# Side-chain swaps in a minibinder for a fungal tyrosine phosphatase

The binder covers a surface of an Agaricomycetes protein-tyrosine-phosphatase that is part loop and part helix. The loops present acidic, polar and aromatic side chains, while the helices offer a mostly nonpolar stretch with charges around it. The binder, a 64-residue miniprotein, lays two helices across this surface.

Target sequence: MSTSWGKINPIAGFEDRLYLGTLDAAISPRTLSDRRITHIVSLGRELIPADNPASGIQHLRIPVEDVDYADLLINLPATCQFIHNALCNRGIVLVHCVQGLSRSAAVIAAYLMYSKRISPADAVAEIRKTREQVWINPGFMEQLVIFELCKYAPSTQEGIYVKWRHRIQRTLQITSS

Starting binder: MKPVEDYTFEELREVVYELYKEILRYFFEDPEYYRQLVRLFNKYEKELWKEIIRKYLENVEEEE

Here is the predicted structure of the unmutated complex.
């Protein structure tokens, strides 16, 4: 458990219905029930009780690692829609990764950009109002800017996303070779 | 260490990534060093947001 960062924090402006958190929060029945969490977005591969459909929690898993070349961006439109639908249907949403610092913060930032029409930097500043110790991997910073420039709908067929994807692929091939 | 405005996009990105990894490594080990890393991260993060935007606006224009 990361005692310095807290395990779960509300996002300002959502009336305690949107939370950023750690794996420790996502596996804690008491933490989830105290906040009446109904929906969870998991960034990573670590199993949690919500992976079992019998849990009654709606669960979206995005199996990306906290590395600067991981493609979080392609997942952002569907993830924003999942969060938006949950909140519109009176749900209470936890977005988490292992430590609640980068992957989950990037997803929350994307949702704030999508829902409030604010810049990536301003979205991160909003998160820091209630979780000051958030640091987003610069690969995810890059992807958040692309998400905004693609007007929250990156094309897999052409444009900025494809160009970014090709650049990352070339870099990985050089490093792997 | 050169002035931040002299960094290429790739250099700035790499500096921010190295600071990110150092913050994660030292948070529990050395609070004074950790705070220094956070100050540097915040400085370079601010500039990196600007440079990312500039990079991808240029790339869109070049593609056309």

Every structure and every change in binding described here comes from a computer model's assessment of predicted interfaces, not from measurement. Each round makes one or more swaps in the parent sequence, meaning the best binder so far, and is judged against it.

## Round 1: F28N/L48K

F28N/L48K is computed to be strongly unfavorable. In the parent sequence, F28 on helix 1 grazes target S2 and S4, and L48 on helix 2 rests against target P138 and M141. The variant cannot be placed reliably, so its contacts are unknown. A charged lysine seems a poor partner for proline and methionine, but either swap could be responsible.

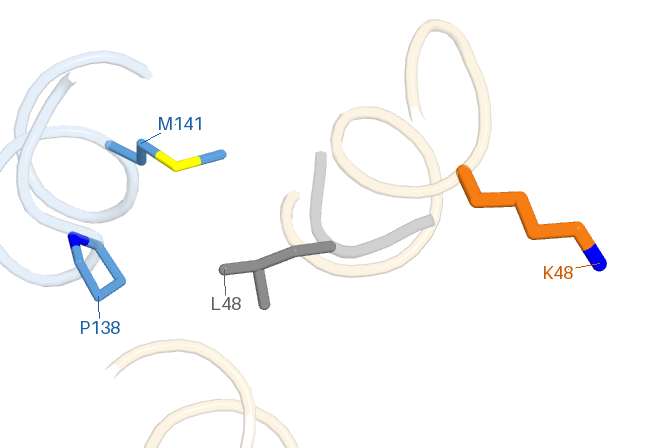
L48K beside target P138 and M141, with the variant overlaid on the earlier pose, the old side chain gray, the new one orange and target residues blue. Only one of the repeated predictions is pictured each time, with dashes for its possible hydrogen bonds; the text follows the consensus of the predictions, so the two can differ.

## Round 2: I23W

I23W brings a large predicted loss. The isoleucine on helix 1 sits against target W135, whereas the tryptophan meets target W5 and the binder shifts. Some new contacts form, but binder R13 loses its salt bridges to target D68 and E142, and binder V16 leaves target P138. The indole may be too bulky for the original seating.

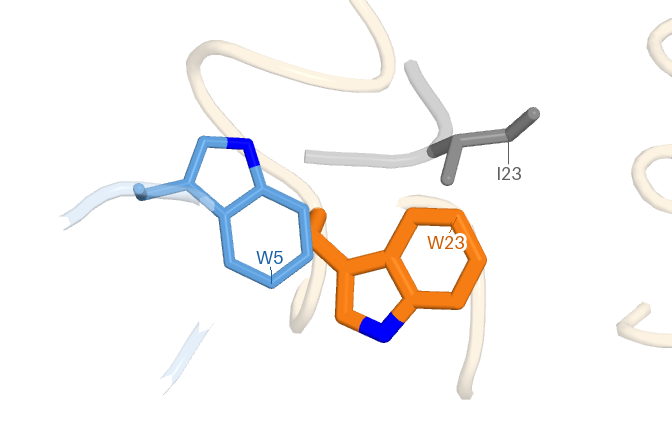
I23W near target W5, with the old binder overlaid on the new pose.

## Round 3: E45A

With E45A the modelled interface deteriorates sharply. The glutamate on helix 2 forms a salt bridge with target R128 and leans on M141. Alanine has no charge to offer and only brushes the methionine. Binder Y34 also loses target Q133 and W135, and binder L48 loses P138, suggesting that the glutamate helps hold the whole helix in place.

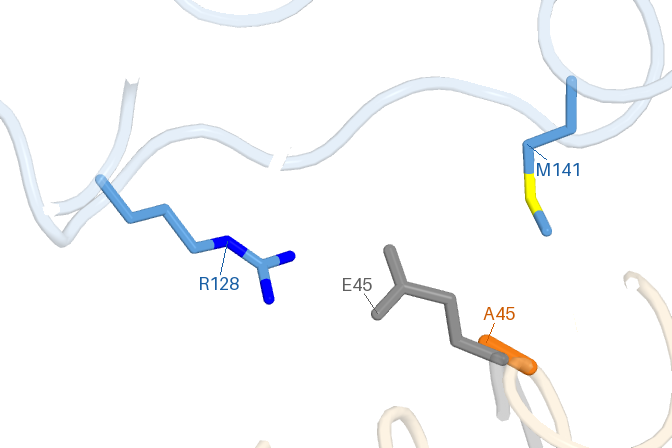
E45A with target R128 and M141.

## Round 4: F9V

The predicted effect of F9V is strongly negative. F9, early in helix 1, only skims target E142, and valine makes no lasting contact, which hardly explains so large a loss. Further along, binder V16 leaves target P138, and binder Y17 trades target D68 and N137 for W135. The phenylalanine may help position the helix indirectly.

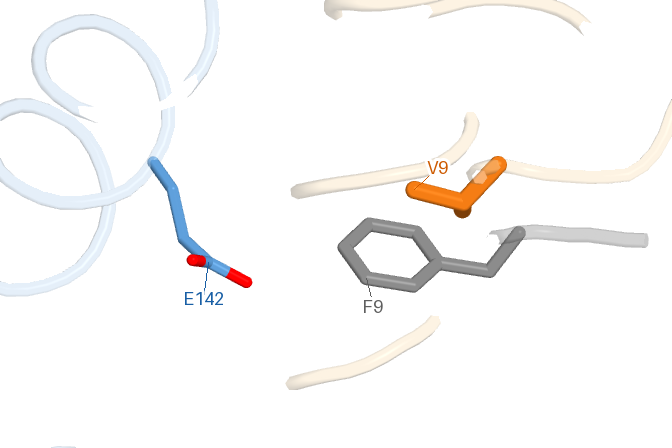
F9V near target E142.

## Round 5: F27Q/I52H

F27Q/I52H is computed to be highly unfavorable. Binder F27 lies against target S4 and W5, while I52 on helix 2 fits among target M141, E142 and V145. Both swaps put polar groups in place of hydrophobic ones, which plausibly weakens the packing at separate sites. No dependable pose emerges, and their effects cannot be told apart.

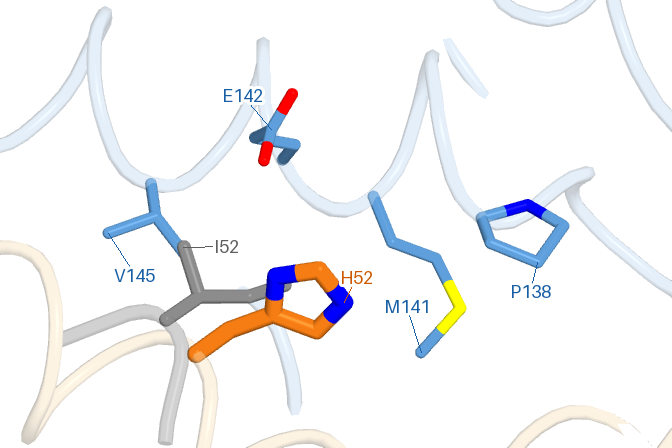
I52H among target P138, M141, E142 and V145.

## Round 6: R13E

R13E produces a large predicted loss. The arginine on helix 1 bridges to target D68 and E142. Glutamate instead touches target P138 in a shifted pose, where binder V16 loses that proline and Y17 loses target D68 and N137. Repulsion from the neighboring target acids is a likely cause.

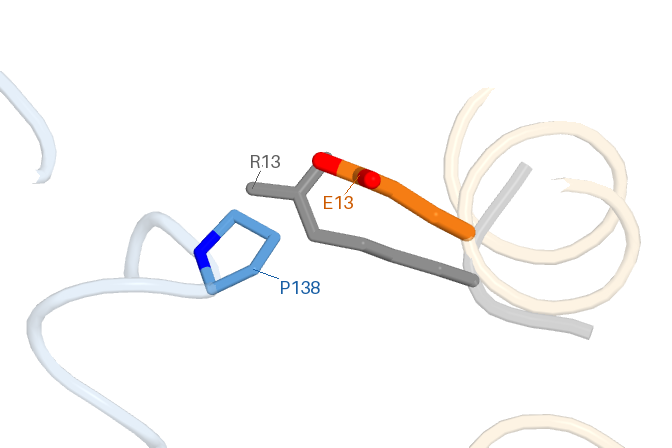
R13E beside target P138, with the old binder overlaid on the new pose.

## Round 7: E10Y

E10Y leaves the modelled interface about as good as before. The glutamate near the start of helix 1 pairs with target R167, and the tyrosine finds no stable partner. This salt bridge appears dispensable, perhaps because water competes well for charges at the edge of an interface. The starting binder remains the parent sequence.

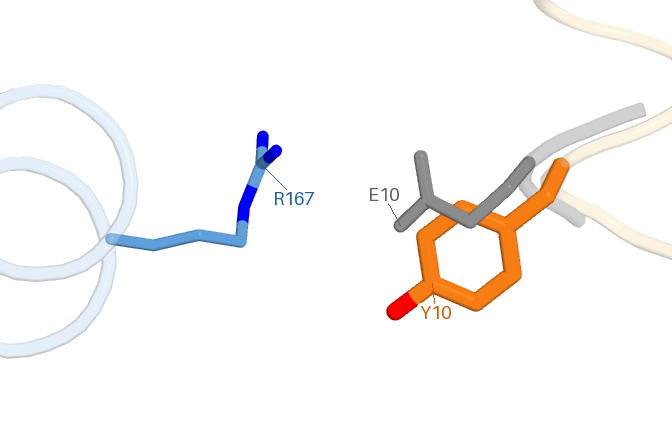
E10Y near target R167.

## Round 8: Y17H/N59P

For Y17H/N59P the predicted effect is negative. Y17 on helix 1 hydrogen-bonds to the backbone of target D68 and lies against D68, N137 and P138, while the shorter histidine touches W135 instead. On helix 2, N59 has a backbone hydrogen bond with target K163 that disappears with proline, and neighboring V60 loses target I160. Lost reach at 17 and a distorted helix at 59 are both plausible causes.

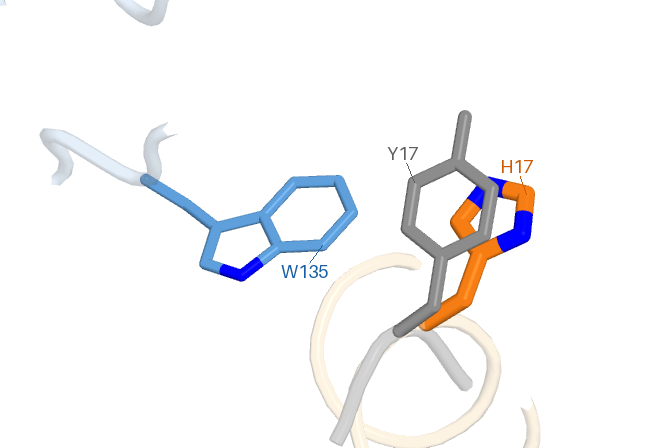
Y17H beside target W135, with the old binder overlaid on the new pose.

## Round 9: I23V/W49V

The modelled interface deteriorates severely with I23V/W49V. Binder I23 contacts target W135, and W49 on helix 2 spreads over target P120, A121, V124, M141 and V145. The model finds no convincing placement for the variant. Valine could cover little of the tryptophan's broad nonpolar patch, making it the likelier cause, although the trimming at 23 may contribute.

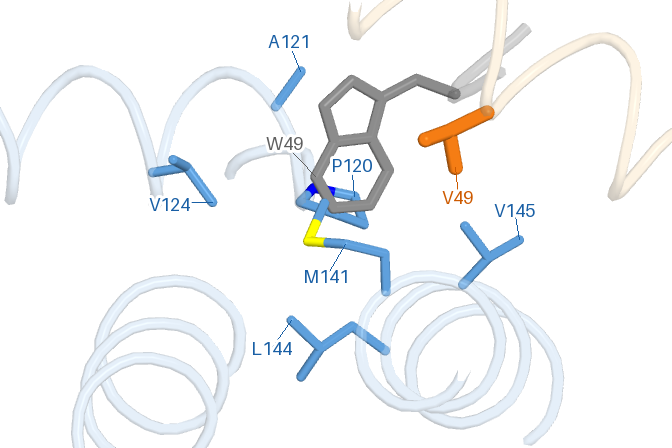
W49V with target P120, A121, V124, M141, L144 and V145.

## Round 10: Y56F/E63D

Y56F/E63D gives a large predicted loss. Late in helix 2, Y56 hydrogen-bonds to target E142 and nestles against I146 and I160, while binder E63 touches target K163. Phenylalanine lacks the hydroxyl needed for that bond, and aspartate shortens the acid's reach. The variant's pose is too uncertain to show which change matters.

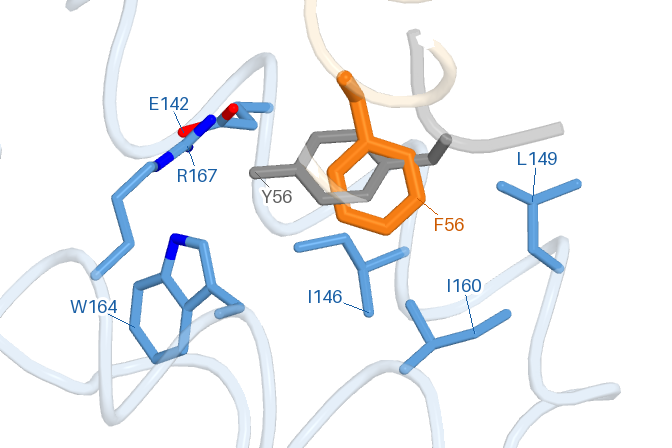
Y56F among target E142, I146, L149, I160, W164 and R167.

## Round 11: R13F

R13F is computed to be favorable. The binder gives up its arginine's salt bridges to target D68 and E142, and the phenyl ring settles against target D68, P138 and G139. Proline and glycine offer a surface well suited to a flat ring, and covering it apparently outweighs the lost charge pairs. Together with R13E, this suggests that the site rejects an acid without requiring a base. The R13F variant becomes the parent sequence.

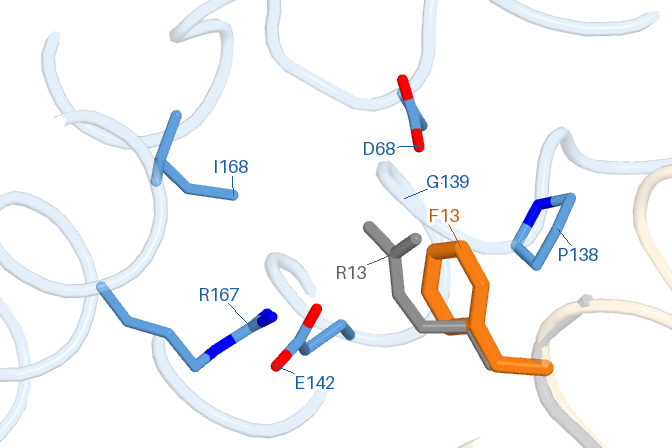
R13F with target D68, P138, G139, E142, R167 and I168.

## Round 12: Y56N

The predicted effect of Y56N is essentially neutral. Asparagine keeps the tyrosine's hydrogen bond to target E142 and its contact with I146, but no longer reaches I160. The ring therefore seems optional when a hydrogen-bond donor remains, which also fits the loss in round 10. The parent sequence keeps Y56.

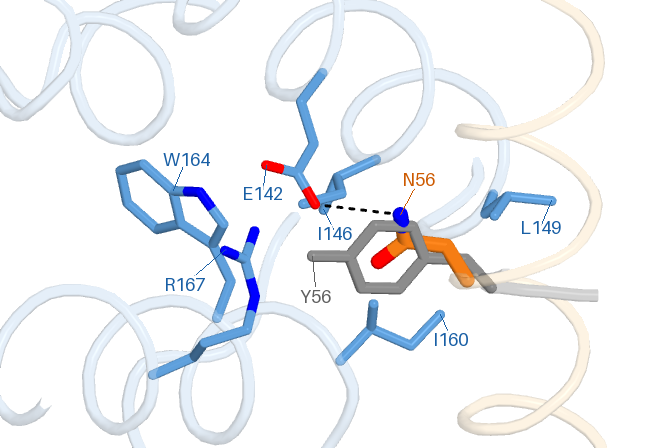
Y56N among target E142, I146, L149, I160, W164 and R167.

## Round 13: L48F/V60E

L48F/V60E yields neither a clear predicted gain nor a loss. Phenylalanine at 48 meets the same target P138 and M141 as leucine, while glutamate at 60 only grazes target I160, where valine sat closely. Binder F9 gains contact with target E142, and binder Y20 no longer lies against D66. Position 48 seems to accept a larger hydrophobe, though the swaps could offset each other. Neither is kept.

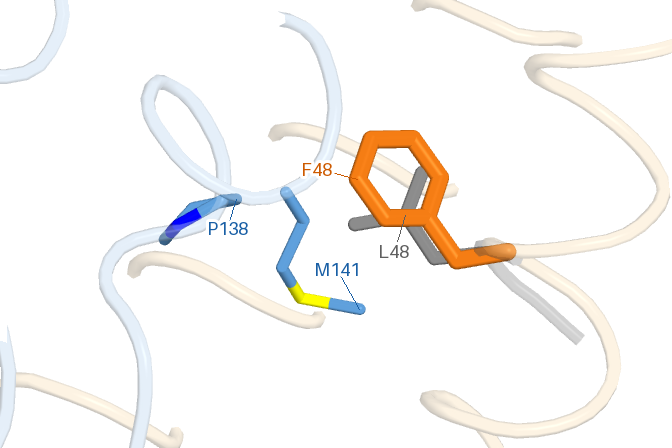
L48F against target P138 and M141.

## Round 14: R35A/E45W

R35A/E45W is computed to be unfavorable. Position 35 on helix 2 has no persistent target contact with either residue. Tryptophan at 45 touches target M141 and V145 but gives up the salt bridge to R128. The binder shifts, and its Y20 loses the hydrogen bond to target D66 despite gaining one to the W135 backbone. As with E45A, removing the acid may unseat the binder, though R35A is not tested alone.

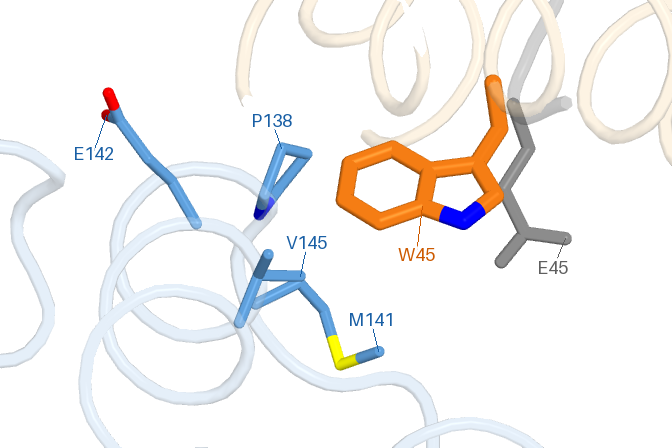
E45W near target P138, M141, E142 and V145, with the old binder overlaid on the new pose.

## Round 15: F27I/Y56I

A predicted loss follows F27I/Y56I. In the parent sequence F27 contacts target W5 and Q133, whereas isoleucine meets E132. Isoleucine at 56 lies against target E142, V145 and I146 but cannot hydrogen-bond to the glutamate. The pose changes, with binder F13 leaving target D68 and G139 for W135. The missing ring at 27, the missing donor at 56, or both could explain the result.

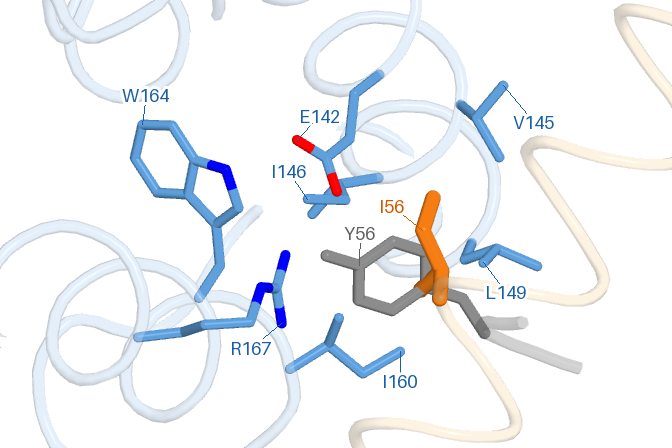
Y56I among target E142, V145, I146, L149, I160, W164 and R167.

## Round 16: Y17K/Y20R

With Y17K/Y20R the modelled interface improves. Lysine at 17 replaces the tyrosine's hydrogen bond to the target D68 backbone with a salt bridge to its side chain, and still touches P138. Y20 hydrogen-bonds to target D66 and S102. Arginine there keeps the S102 bond, forms a salt bridge with D66 and adds a hydrogen bond to the W135 backbone.

Binder L24 also gains target W5 and W135, while binder Y34 loses its bond to Q133. Long, basic side chains plausibly complement the acidic loop better than the tyrosines do, though the gain belongs to the pair. Both swaps join R13F in the parent sequence.

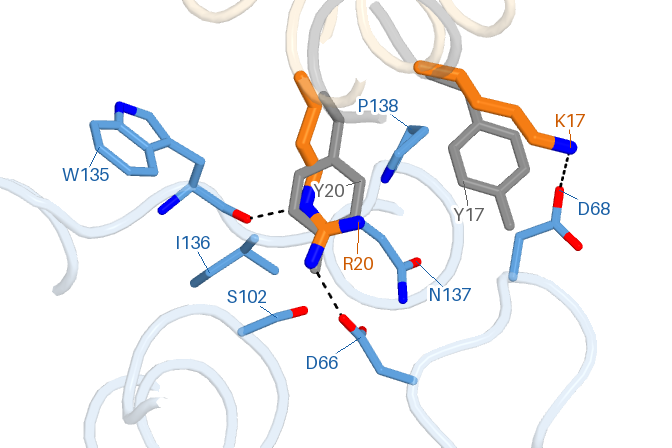
Y17K and Y20R with target D66, D68, S102, W135, I136, N137 and P138.

## Round 17: I53V/E63D

I53V/E63D makes little predicted difference. Valine on helix 2 keeps the isoleucine's contact with target V145, and aspartate keeps the salt bridge that E63 makes with target K163 in this parent sequence. Binder F27 loses target S4. The tolerance of E63D here points toward Y56F as the problem in round 10, although the backgrounds differ. Neither swap is carried forward.

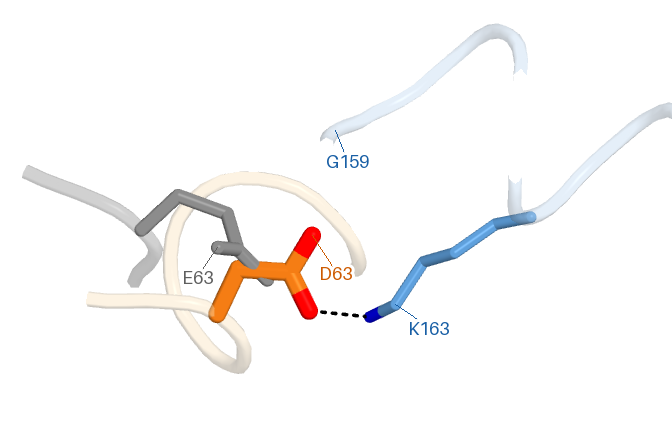
E63D near target G159 and K163.

## The final design

The best binder carries R13F/Y17K/Y20R. It shows a large predicted gain over the starting binder, and its interface is modelled with confidence.

Final binder: MKPVEDYTFEELFEVVKELRKEILRYFFEDPEYYRQLVRLFNKYEKELWKEIIRKYLENVEEEE

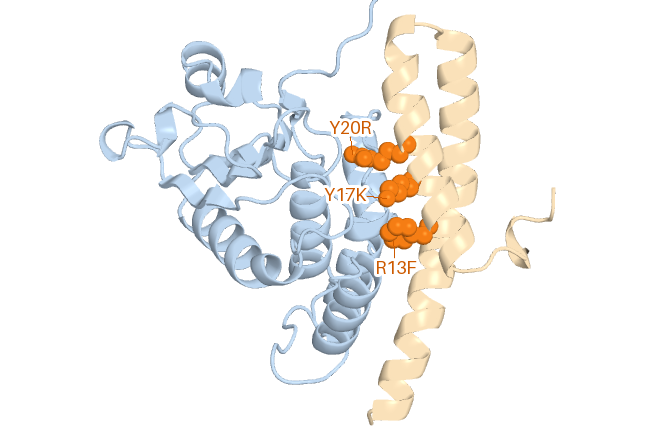
The final complex, with the target pale blue, the binder pale orange and the side chains that differ from the start shown as orange spheres.

## What this target wants from a binder

On helix 1, the predictions favor an aromatic ring at 13 over target P138 and G139, with lysine at 17 and arginine at 20 together facing target D68 and D66. Binder I23, L24, F27 and F28 supply hydrophobic cover around target W5 and W135, and Y34, V38 and F41 on helix 2 also gather on W135.

Further along helix 2, they favor an acid at 45 for target R128 and a hydrogen-bond donor at 56, tyrosine or asparagine, for target E142. Between these, hydrophobic residues at 48, 49 and 52 cover the surface around target M141 and V145, with W49 making the broadest contact. The evidence for these hydrophobes comes from paired swaps and is less certain. Positions 10, 53, 60 and 63 appear more forgiving.

The predictions argue most directly against an acid at 13, tryptophan at 23, alanine at 45 and valine at 9, even though F9 makes little direct contact. More tentatively, they disfavor polar residues at the hydrophobic sites, a small side chain at 49, a purely nonpolar one at 56, and proline within helix 2.